The binder covers a patch of a histidine phosphatase family protein from Mycolicibacterium rhodesiae where helices, strands and loops meet. Nonpolar side chains lie here beside accessible backbone groups and several arginines. A minibinder of 78 residues lays its first helix across this surface.

Target sequence: MSIYLVRHGQSVLNAAGIRHGREVDPPLTDLGIQQAKIAGDELRRLCDAPPLILSSPATRARLTADWIVRLTSGDHRPGIVALDERPYDSAMRTWAETCDHAAERAWAVIESMHVHMQSVAVVVVTHAGVIKGLTASTVTPPNGSVTTLDAEKIDVRRAQEEKC

Starting binder sequence: HHHLSEEEQKAKAARSLLIKAALLRINVKEYKKMKKKAEEEGASEDEISFYATAIRETNEEIKAIKKVLKKYFGIDLN

Folding the sequences together gives this model.
């Protein structure tokens, strides 16, 4: 099973340099729409058959996924709360959830779909914190980026964290 | 997608409902976590009520899917 992680296209708050999570729901910029189209075109080339597309409830993720659906003819399942970004507390200037905890809830979604999606790719349209957690990276993925998730490396990482 | 047999169309519809039910169950679990955290942190009654409503409406949708799976496909979904 191939798993592709997509960070939503640029939001108006991303363009303004304002950190935000699940607590606000900004729309995409024109650049964000172009990034969504580019991601969909890349996924069309990567996927041999129409993928299953899962998206967070955030408008920015849903709209990015809508473009991917148009370009891949994928089966879109929006509104997956477990795929939403971490809450950001602007007063304390801190994330109210870790990337590891965000990855944990997103991984539950991916594992649940594994039973049903043996022969098709799964595209997960989500947020920077979720992707950073799933890939164990400190590097913020660019808006509209497509990252291939190695399920084998994730299983090893989770086993190591459980031992800690 | 062209010219699927009646049996293939029925199987595809059942699989789609099973996938939807599985995803909705995950949402219920997540909303319950969010509600518990909001209660522990003293969030507003409006926020806590939002999560409670989301849980109830999501469970109603799961129940509706279970009825359709049973009635039209003979599938008992727990």
């Amino acid at each position: 099973m191939s798993i592709y992680l997509v960070r939503h296209g640029q939001s108006v708050l991303n363009a303004a340099g304002i950190r935000h999570g699940r607590e606000v729901d900004p729309p995409l910029t024109d650049l964000g729409i172009q990034q969504a189209k580019i991601a969909g075109d890349e996924l069309r080339r990567l996927c041999d058959a129409p993928p299953l597309i899962l998206s967070s409830p955030a408008t920015r993720a849903r709209l990015t996924a809508d473009w991917i659906v148009r370009l891949t003819s994928g089966d879109h399942r929006p509104g997956i709360v477990a795929l939403d970004e971490r809450p950001y507390d602007s007063a304390m200037r801190t994330w109210a959830e870790t990337c590891d905890h965000a990855a944990e809830r997103a991984w539950a979604v991916i594992e649940s779909m594994h039973v049903h999606m043996q022969s098709v790719a799964v595209v997960v349209v989500t947020h920077a914190g979720v992707i950073k957690g799933l890939t164990a990276s400190t590097v913020t993925p660019p808006n509209g980026s497509v990252t291939t998730l190695d399920a084998e490396k994730i299983d090893v990482r989770r086993a190591q964290e459980e031992k800690c | 997608h062209h010219h699927l047999s009646e049996e293939e169309q029925k199987a595809k519809a059942a699989r789609s409902l099973l996938i939807k039910a599985a995803l909705l169950r995950i949402n219920v679990k997540e909303y319950k976590k969010m509600k518990k955290k909001a209660e522990e942190e003293g969030a507003s009654e409006d926020e806590i009520s939002f999560y409670a409503t989301a849980i109830r409406e999501t469970n109603e949708e799961i129940k509706a899917i279970k009825k359709v799976l049973k009635k039209y496909f003979g599938i008992d979904l727990n």

All structures and binding effects described here are computed predictions, and none has been measured. Each design adds one or two swaps to the running best, which is initially the starting binder.

## Design 1: L23→W/E30→Y

The L23→W/E30→Y pair is predicted to be strongly affinity-reducing. Both positions lie on the binder's first helix. L23 rests against target R77, I80 and M113, while E30 lies against target V81 and A82 and forms a salt bridge with R105.

With the two aromatic residues in place, the binder cannot be positioned reliably, so its new contacts are unknown. Crowding by the rings and loss of the negative charge are both plausible causes, and neither swap is kept.

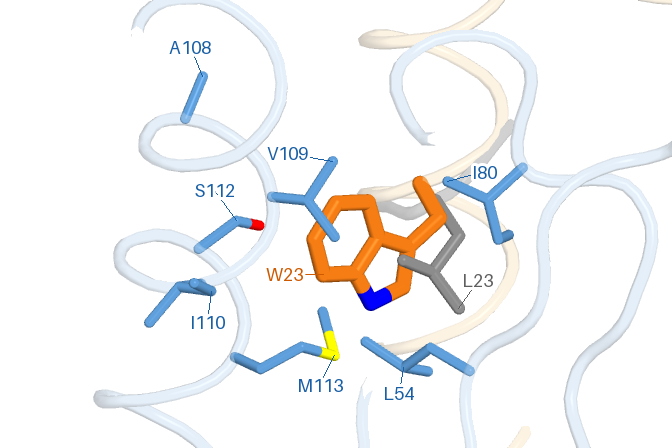
L23→W overlaid on the earlier pose, with the old side chain gray, the new one orange and target residues, including L54, I80 and M113, blue. Only one of the repeated predictions is pictured each time, with dashes for its possible hydrogen bonds; only those that persist from model to model count as bonds in the text.

## Design 2: E30→I/K37→R

Variant E30→I/K37→R gives a large predicted loss of affinity. Isoleucine cannot reproduce the salt bridge from binder E30 to target R105. Farther along the first helix, K37 donates a hydrogen bond to the backbone of target A96, and arginine would offer the same charge in a different shape. No dependable bound arrangement emerges to show which swap matters more, and both are dropped.

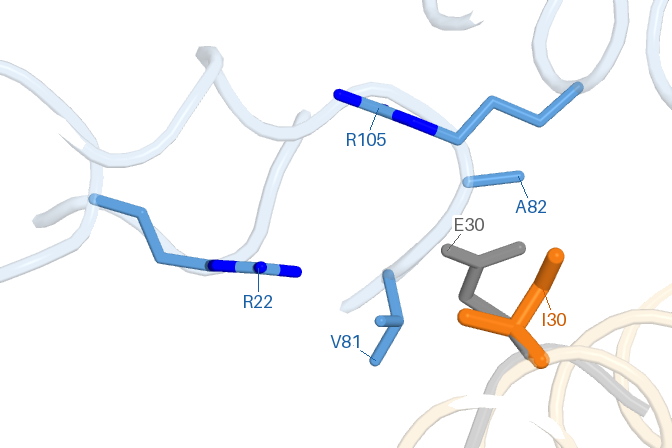
E30→I beside target R22, V81, A82 and R105.

## Design 3: E30→K/K37→A

The E30→K/K37→A change hurts predicted binding. Lysine would put a positive charge near target R105, and alanine removes the side-chain donor that reaches the backbone of target A96. The bound position is again uncertain. These inferred costs do not explain why the decline is smaller than in the first two designs, despite the charge reversal. The starting binder remains the running best.

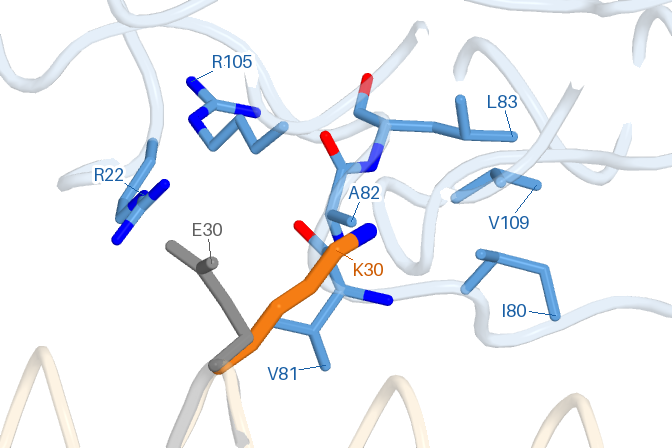
E30→K superimposed on the earlier pose, near target V81, A82, R105 and V109.

## Design 4: S5→T

Benchmarked against the running best, the S5→T variant ranks about equally for predicted binding. The position lies in a loop near the binder's amino terminus, where neither residue keeps up a contact with the target. An extra methyl group apparently matters little here, and the swap is not retained.

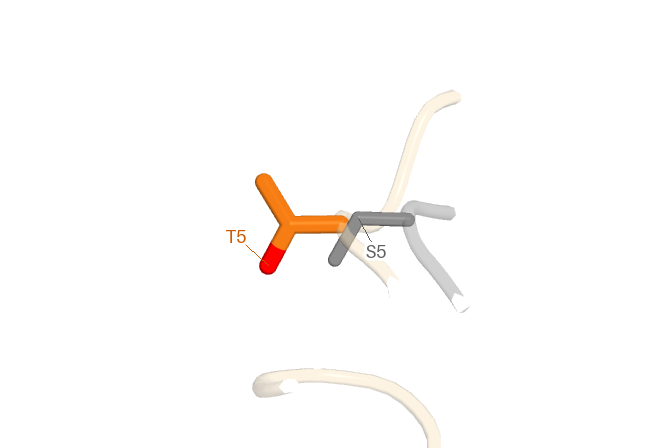
S5→T, with no target residue near enough to draw.

## Design 5: S16→Q

In terms of binding the target, S16→Q is expected to make the binder far inferior to the running best. S16, on the first helix, forms both backbone and side-chain hydrogen bonds with target R77. The glutamine variant has no trustworthy placement.

Glutamine can also form hydrogen bonds, but its polar group sits farther from the helix. The likely lesson is that this close approach suits a short side chain. Serine stays.

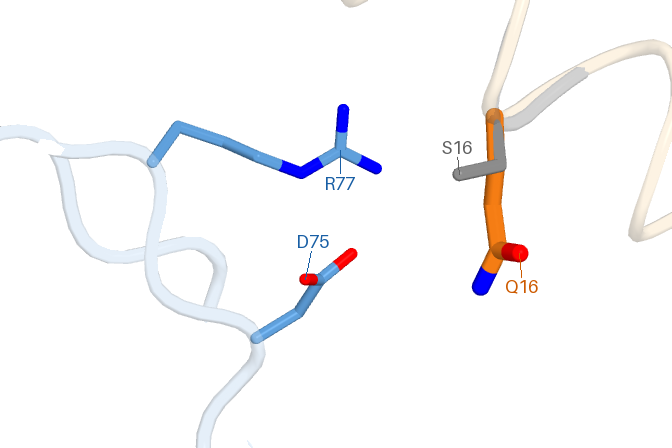
S16→Q laid over the earlier pose, with target D75 and R77.

## Design 6: N27→L

The prediction marks N27→L as strongly affinity-reducing. Binder N27, in the middle of the contacting stretch of helix, hydrogen-bonds to the backbone of target G79 and V81 and also nestles against V81.

Leucine is of similar size, but its side chain can neither donate nor accept a hydrogen bond. It would probably cover polar backbone groups without satisfying them, although the modelled complex is too uncertain to show this. Asparagine is kept.

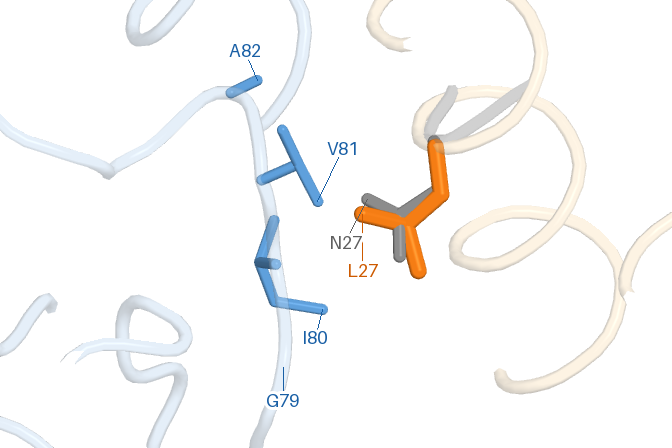
N27→L overlaid on the earlier pose, beside target G79, I80, V81 and A82.

## Design 7: K20→L

Variant K20→L shows a large loss in predicted affinity. K20, on the binder's first helix, only grazes target R77, yet the leucine variant finds no well-defined fit. So light a contact does not explain so large an effect. One possibility is that a purely nonpolar side chain is a poor neighbor for the arginine's charged end. The swap is discarded.

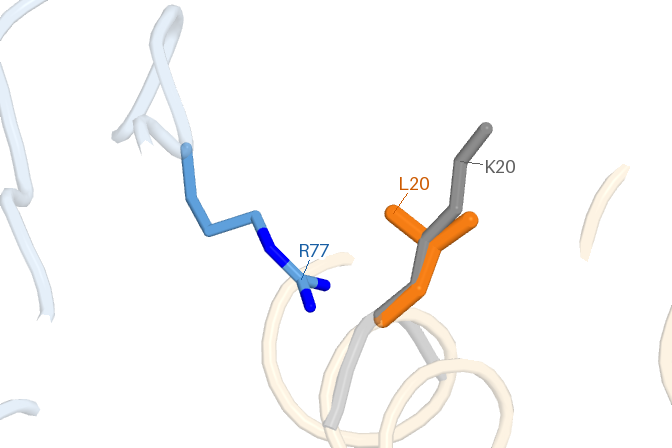
K20→L superimposed on the earlier pose, next to target R77.

## Design 8: A22→W

The A22→W change badly hurts computed binding. Binder A22 sits on the first helix, just within reach of target S112, M113 and H116. Faint contacts can suggest room for a larger residue, but with tryptophan the binder has no reliable position on the target. The space is probably too shallow for an indole ring, and alanine remains.

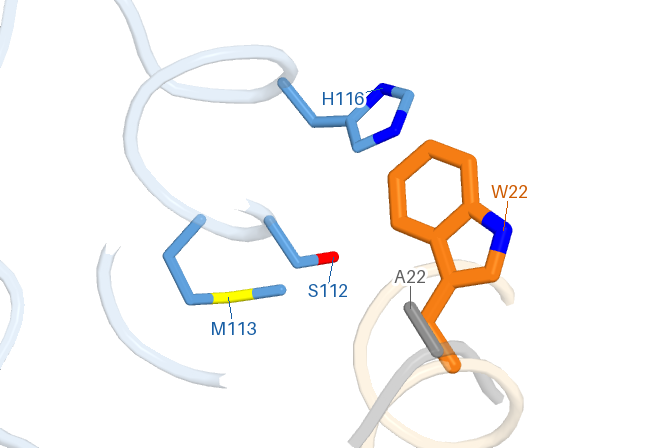
A22→W with target S112, M113 and H116.

## Design 9: R15→H/E30→D

Compared with the running best, the R15→H/E30→D variant ranks far lower for predicted binding. On the first helix, R15 hydrogen-bonds to the backbone of target H116, and E30 pairs with target R105. Histidine is shorter than arginine and mostly uncharged, while aspartate keeps glutamate's charge with less reach.

Either could fall short of its partner, but the new contacts cannot be determined, and the pair is dropped. Because every E30 swap comes with another, none isolates the value of its salt bridge.

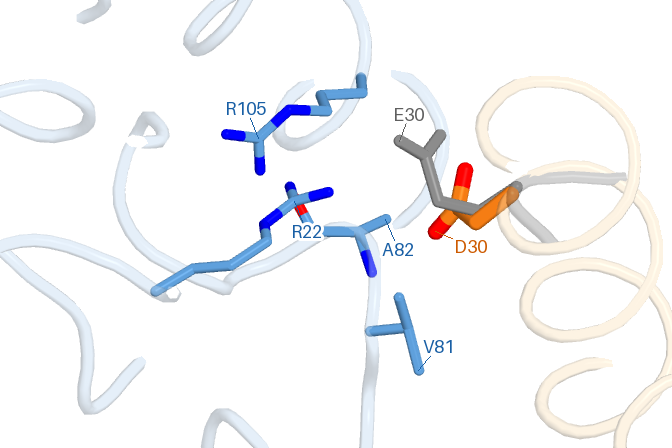
E30→D laid over the earlier pose, among target R22, V81, A82 and R105.

## Design 10: K29→R/M34→R

For binding the target, K29→R/M34→R is predicted to make the binder superior to the running best. Both swaps are on the first helix. K29 has no lasting target contact, whereas R29 brushes target A108. M34 lies against target R22, and R34 preserves that contact while adding a salt bridge to target D84 and a hydrogen bond to the backbone of target V81.

These additions plausibly outweigh the nearby positive charge of target R22 and the loss of the backbone hydrogen bond between binder S16 and target R77. The contacts change most at position 34, but the result belongs to the pair, and both swaps are carried forward.

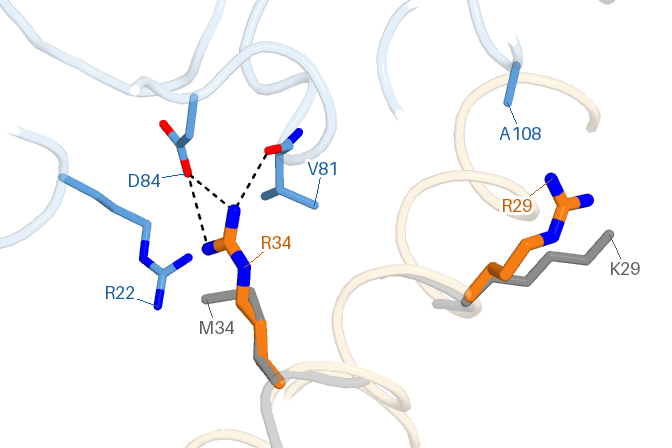
K29→R and M34→R with target R22, V81, D84 and A108.

## Design 11: L18→F

L18→F is computed to be affinity-reducing. At this first-helix position, leucine and phenylalanine alike make only glancing contact with target H116. The ring gains no new partner, and the contacts leave the decline unexplained. Leucine is retained.

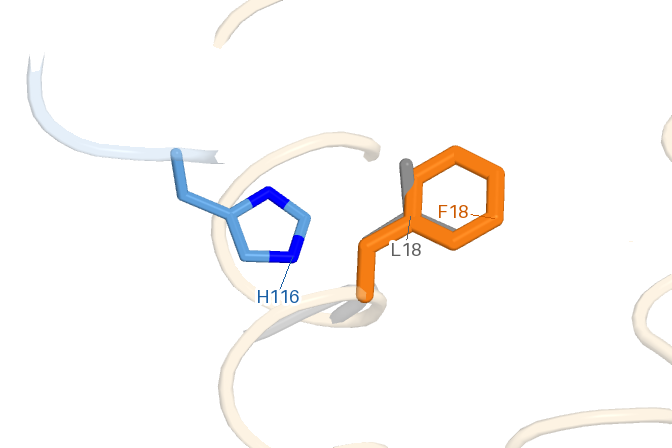
L18→F next to target H116.

## Design 12: Y51→L/V68→T

Variant Y51→L/V68→T brings a predicted affinity gain. Both positions belong to the binder's second helix. Y51 skims target R22, while L51 has no persistent target contact, and neither does valine or threonine at position 68.

No new contact accounts for the gain, which may come indirectly from how the binder's helices fit together. Both swaps enter the running best, with their separate contributions unknown.

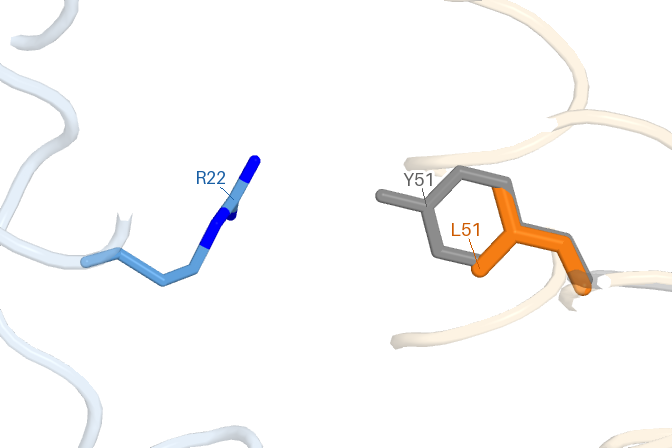
Y51→L shown with target R22.

## Design 13: F50→Y

The F50→Y change helps predicted binding. It adds a hydroxyl group to a ring on the binder's second helix, and neither residue engages the target consistently. Tyrosine generally tolerates exposure to water better, but the interface itself offers no explanation. The swap is carried forward.

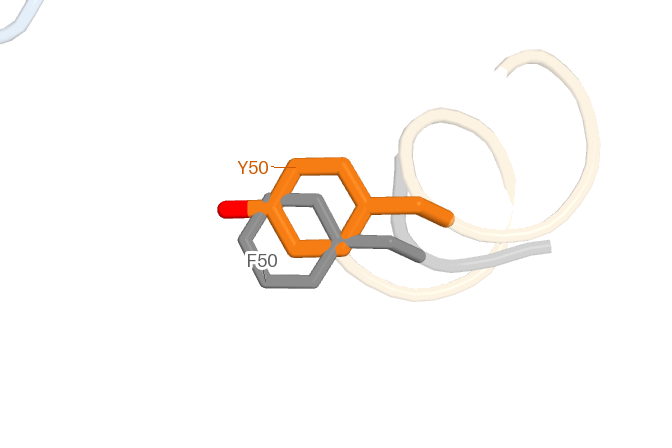
F50→Y, with no target residue close enough to appear.

## Design 14: K20→Q

Set against the running best, the K20→Q variant ranks higher for modelled binding. On the first helix, lysine's marginal contact with target R77 gives way to a hydrogen bond from glutamine. A neutral amide can accept a bond from arginine without the repulsion of a like charge. Leucine also removes the charge yet fares much worse in design 7, which suggests that polarity matters here.

Elsewhere, binder L23 gains contact with target L54, binder E30 loses its salt bridge to target R105, and binder K37 loses its hydrogen bond to target A96. Q20 joins the running best.

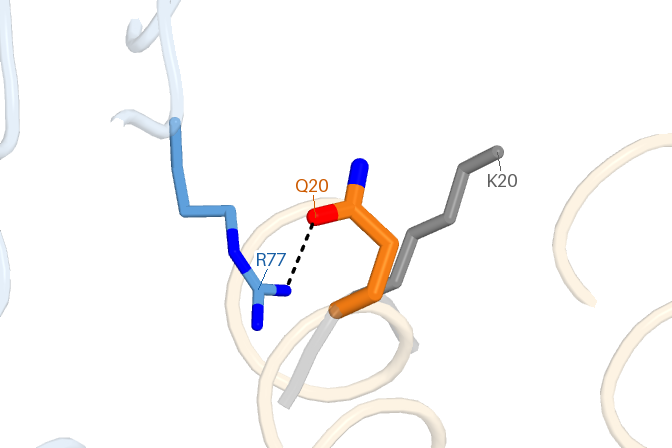
K20→Q beside target R77.

## Design 15: Y72→D

In predicted binding to the target, Y72→D makes the binder superior to the running best. Neither residue at this second-helix position stays in contact with the target. The hydrogen bond from binder K37 to the backbone of target A96 returns, although the contacts do not reveal how the swap brings this about. D72 is kept.

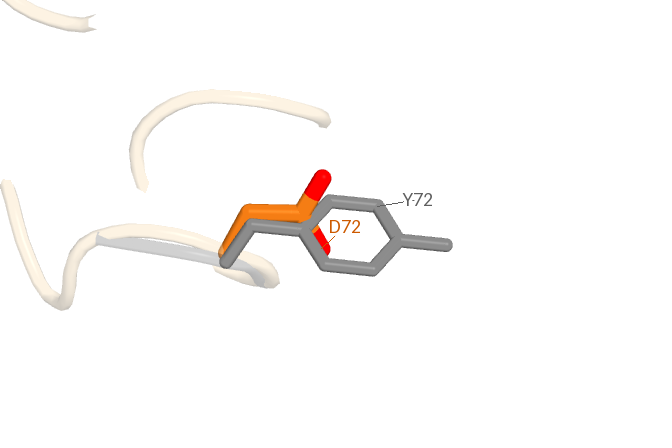
Y72→D, with no target residue within drawing distance.

## The final binder and its target

Design 15 is the best overall and ranks far above the start for predicted binding. It carries K20→Q/K29→R/M34→R/F50→Y/Y51→L/V68→T/Y72→D.

Final binder sequence: HHHLSEEEQKAKAARSLLIQAALLRINVREYKKRKKKAEEEGASEDEISYLATAIRETNEEIKAIKKTLKKDFGIDLN

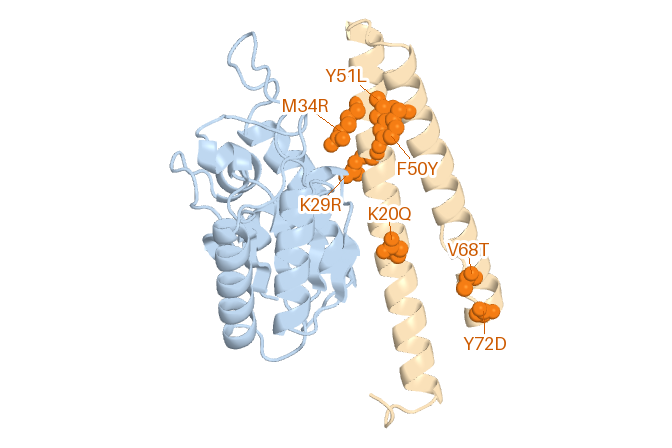
The whole final complex, with the target pale blue, the binder pale orange and side chains that differ from the start as orange spheres.

The predictions favor a helix that presents medium-sized aliphatic side chains to the target's nonpolar patch. Binder I19 meets target M113, H116 and M117, binder L23 meets target L54, R77, I80 and M113, and binder I26 meets target V109. Beside them, binder position 22 appears to need a small residue.

Around this core, they favor polar groups of suitable reach. A short serine at binder position 16 and a neutral amide at 20 both hydrogen-bond to target R77, and binder N27 satisfies the backbone of target G79 and V81. Binder R34 links target D84 with the V81 backbone, and binder K37 reaches the backbone of target A96. Binder E30 and Y31 lie against target V81, and E30 also contacts target A82 and R105, though its salt bridge appears dispensable.

The predictions disfavor a longer side chain at binder position 16, leucine at 20 or 27, and aromatic bulk at 18 or 22. Paired swaps also counsel caution at 15, 23, 30 and 37. The second helix offers further predicted gains, but direct contacts with the target give little guidance in choosing them.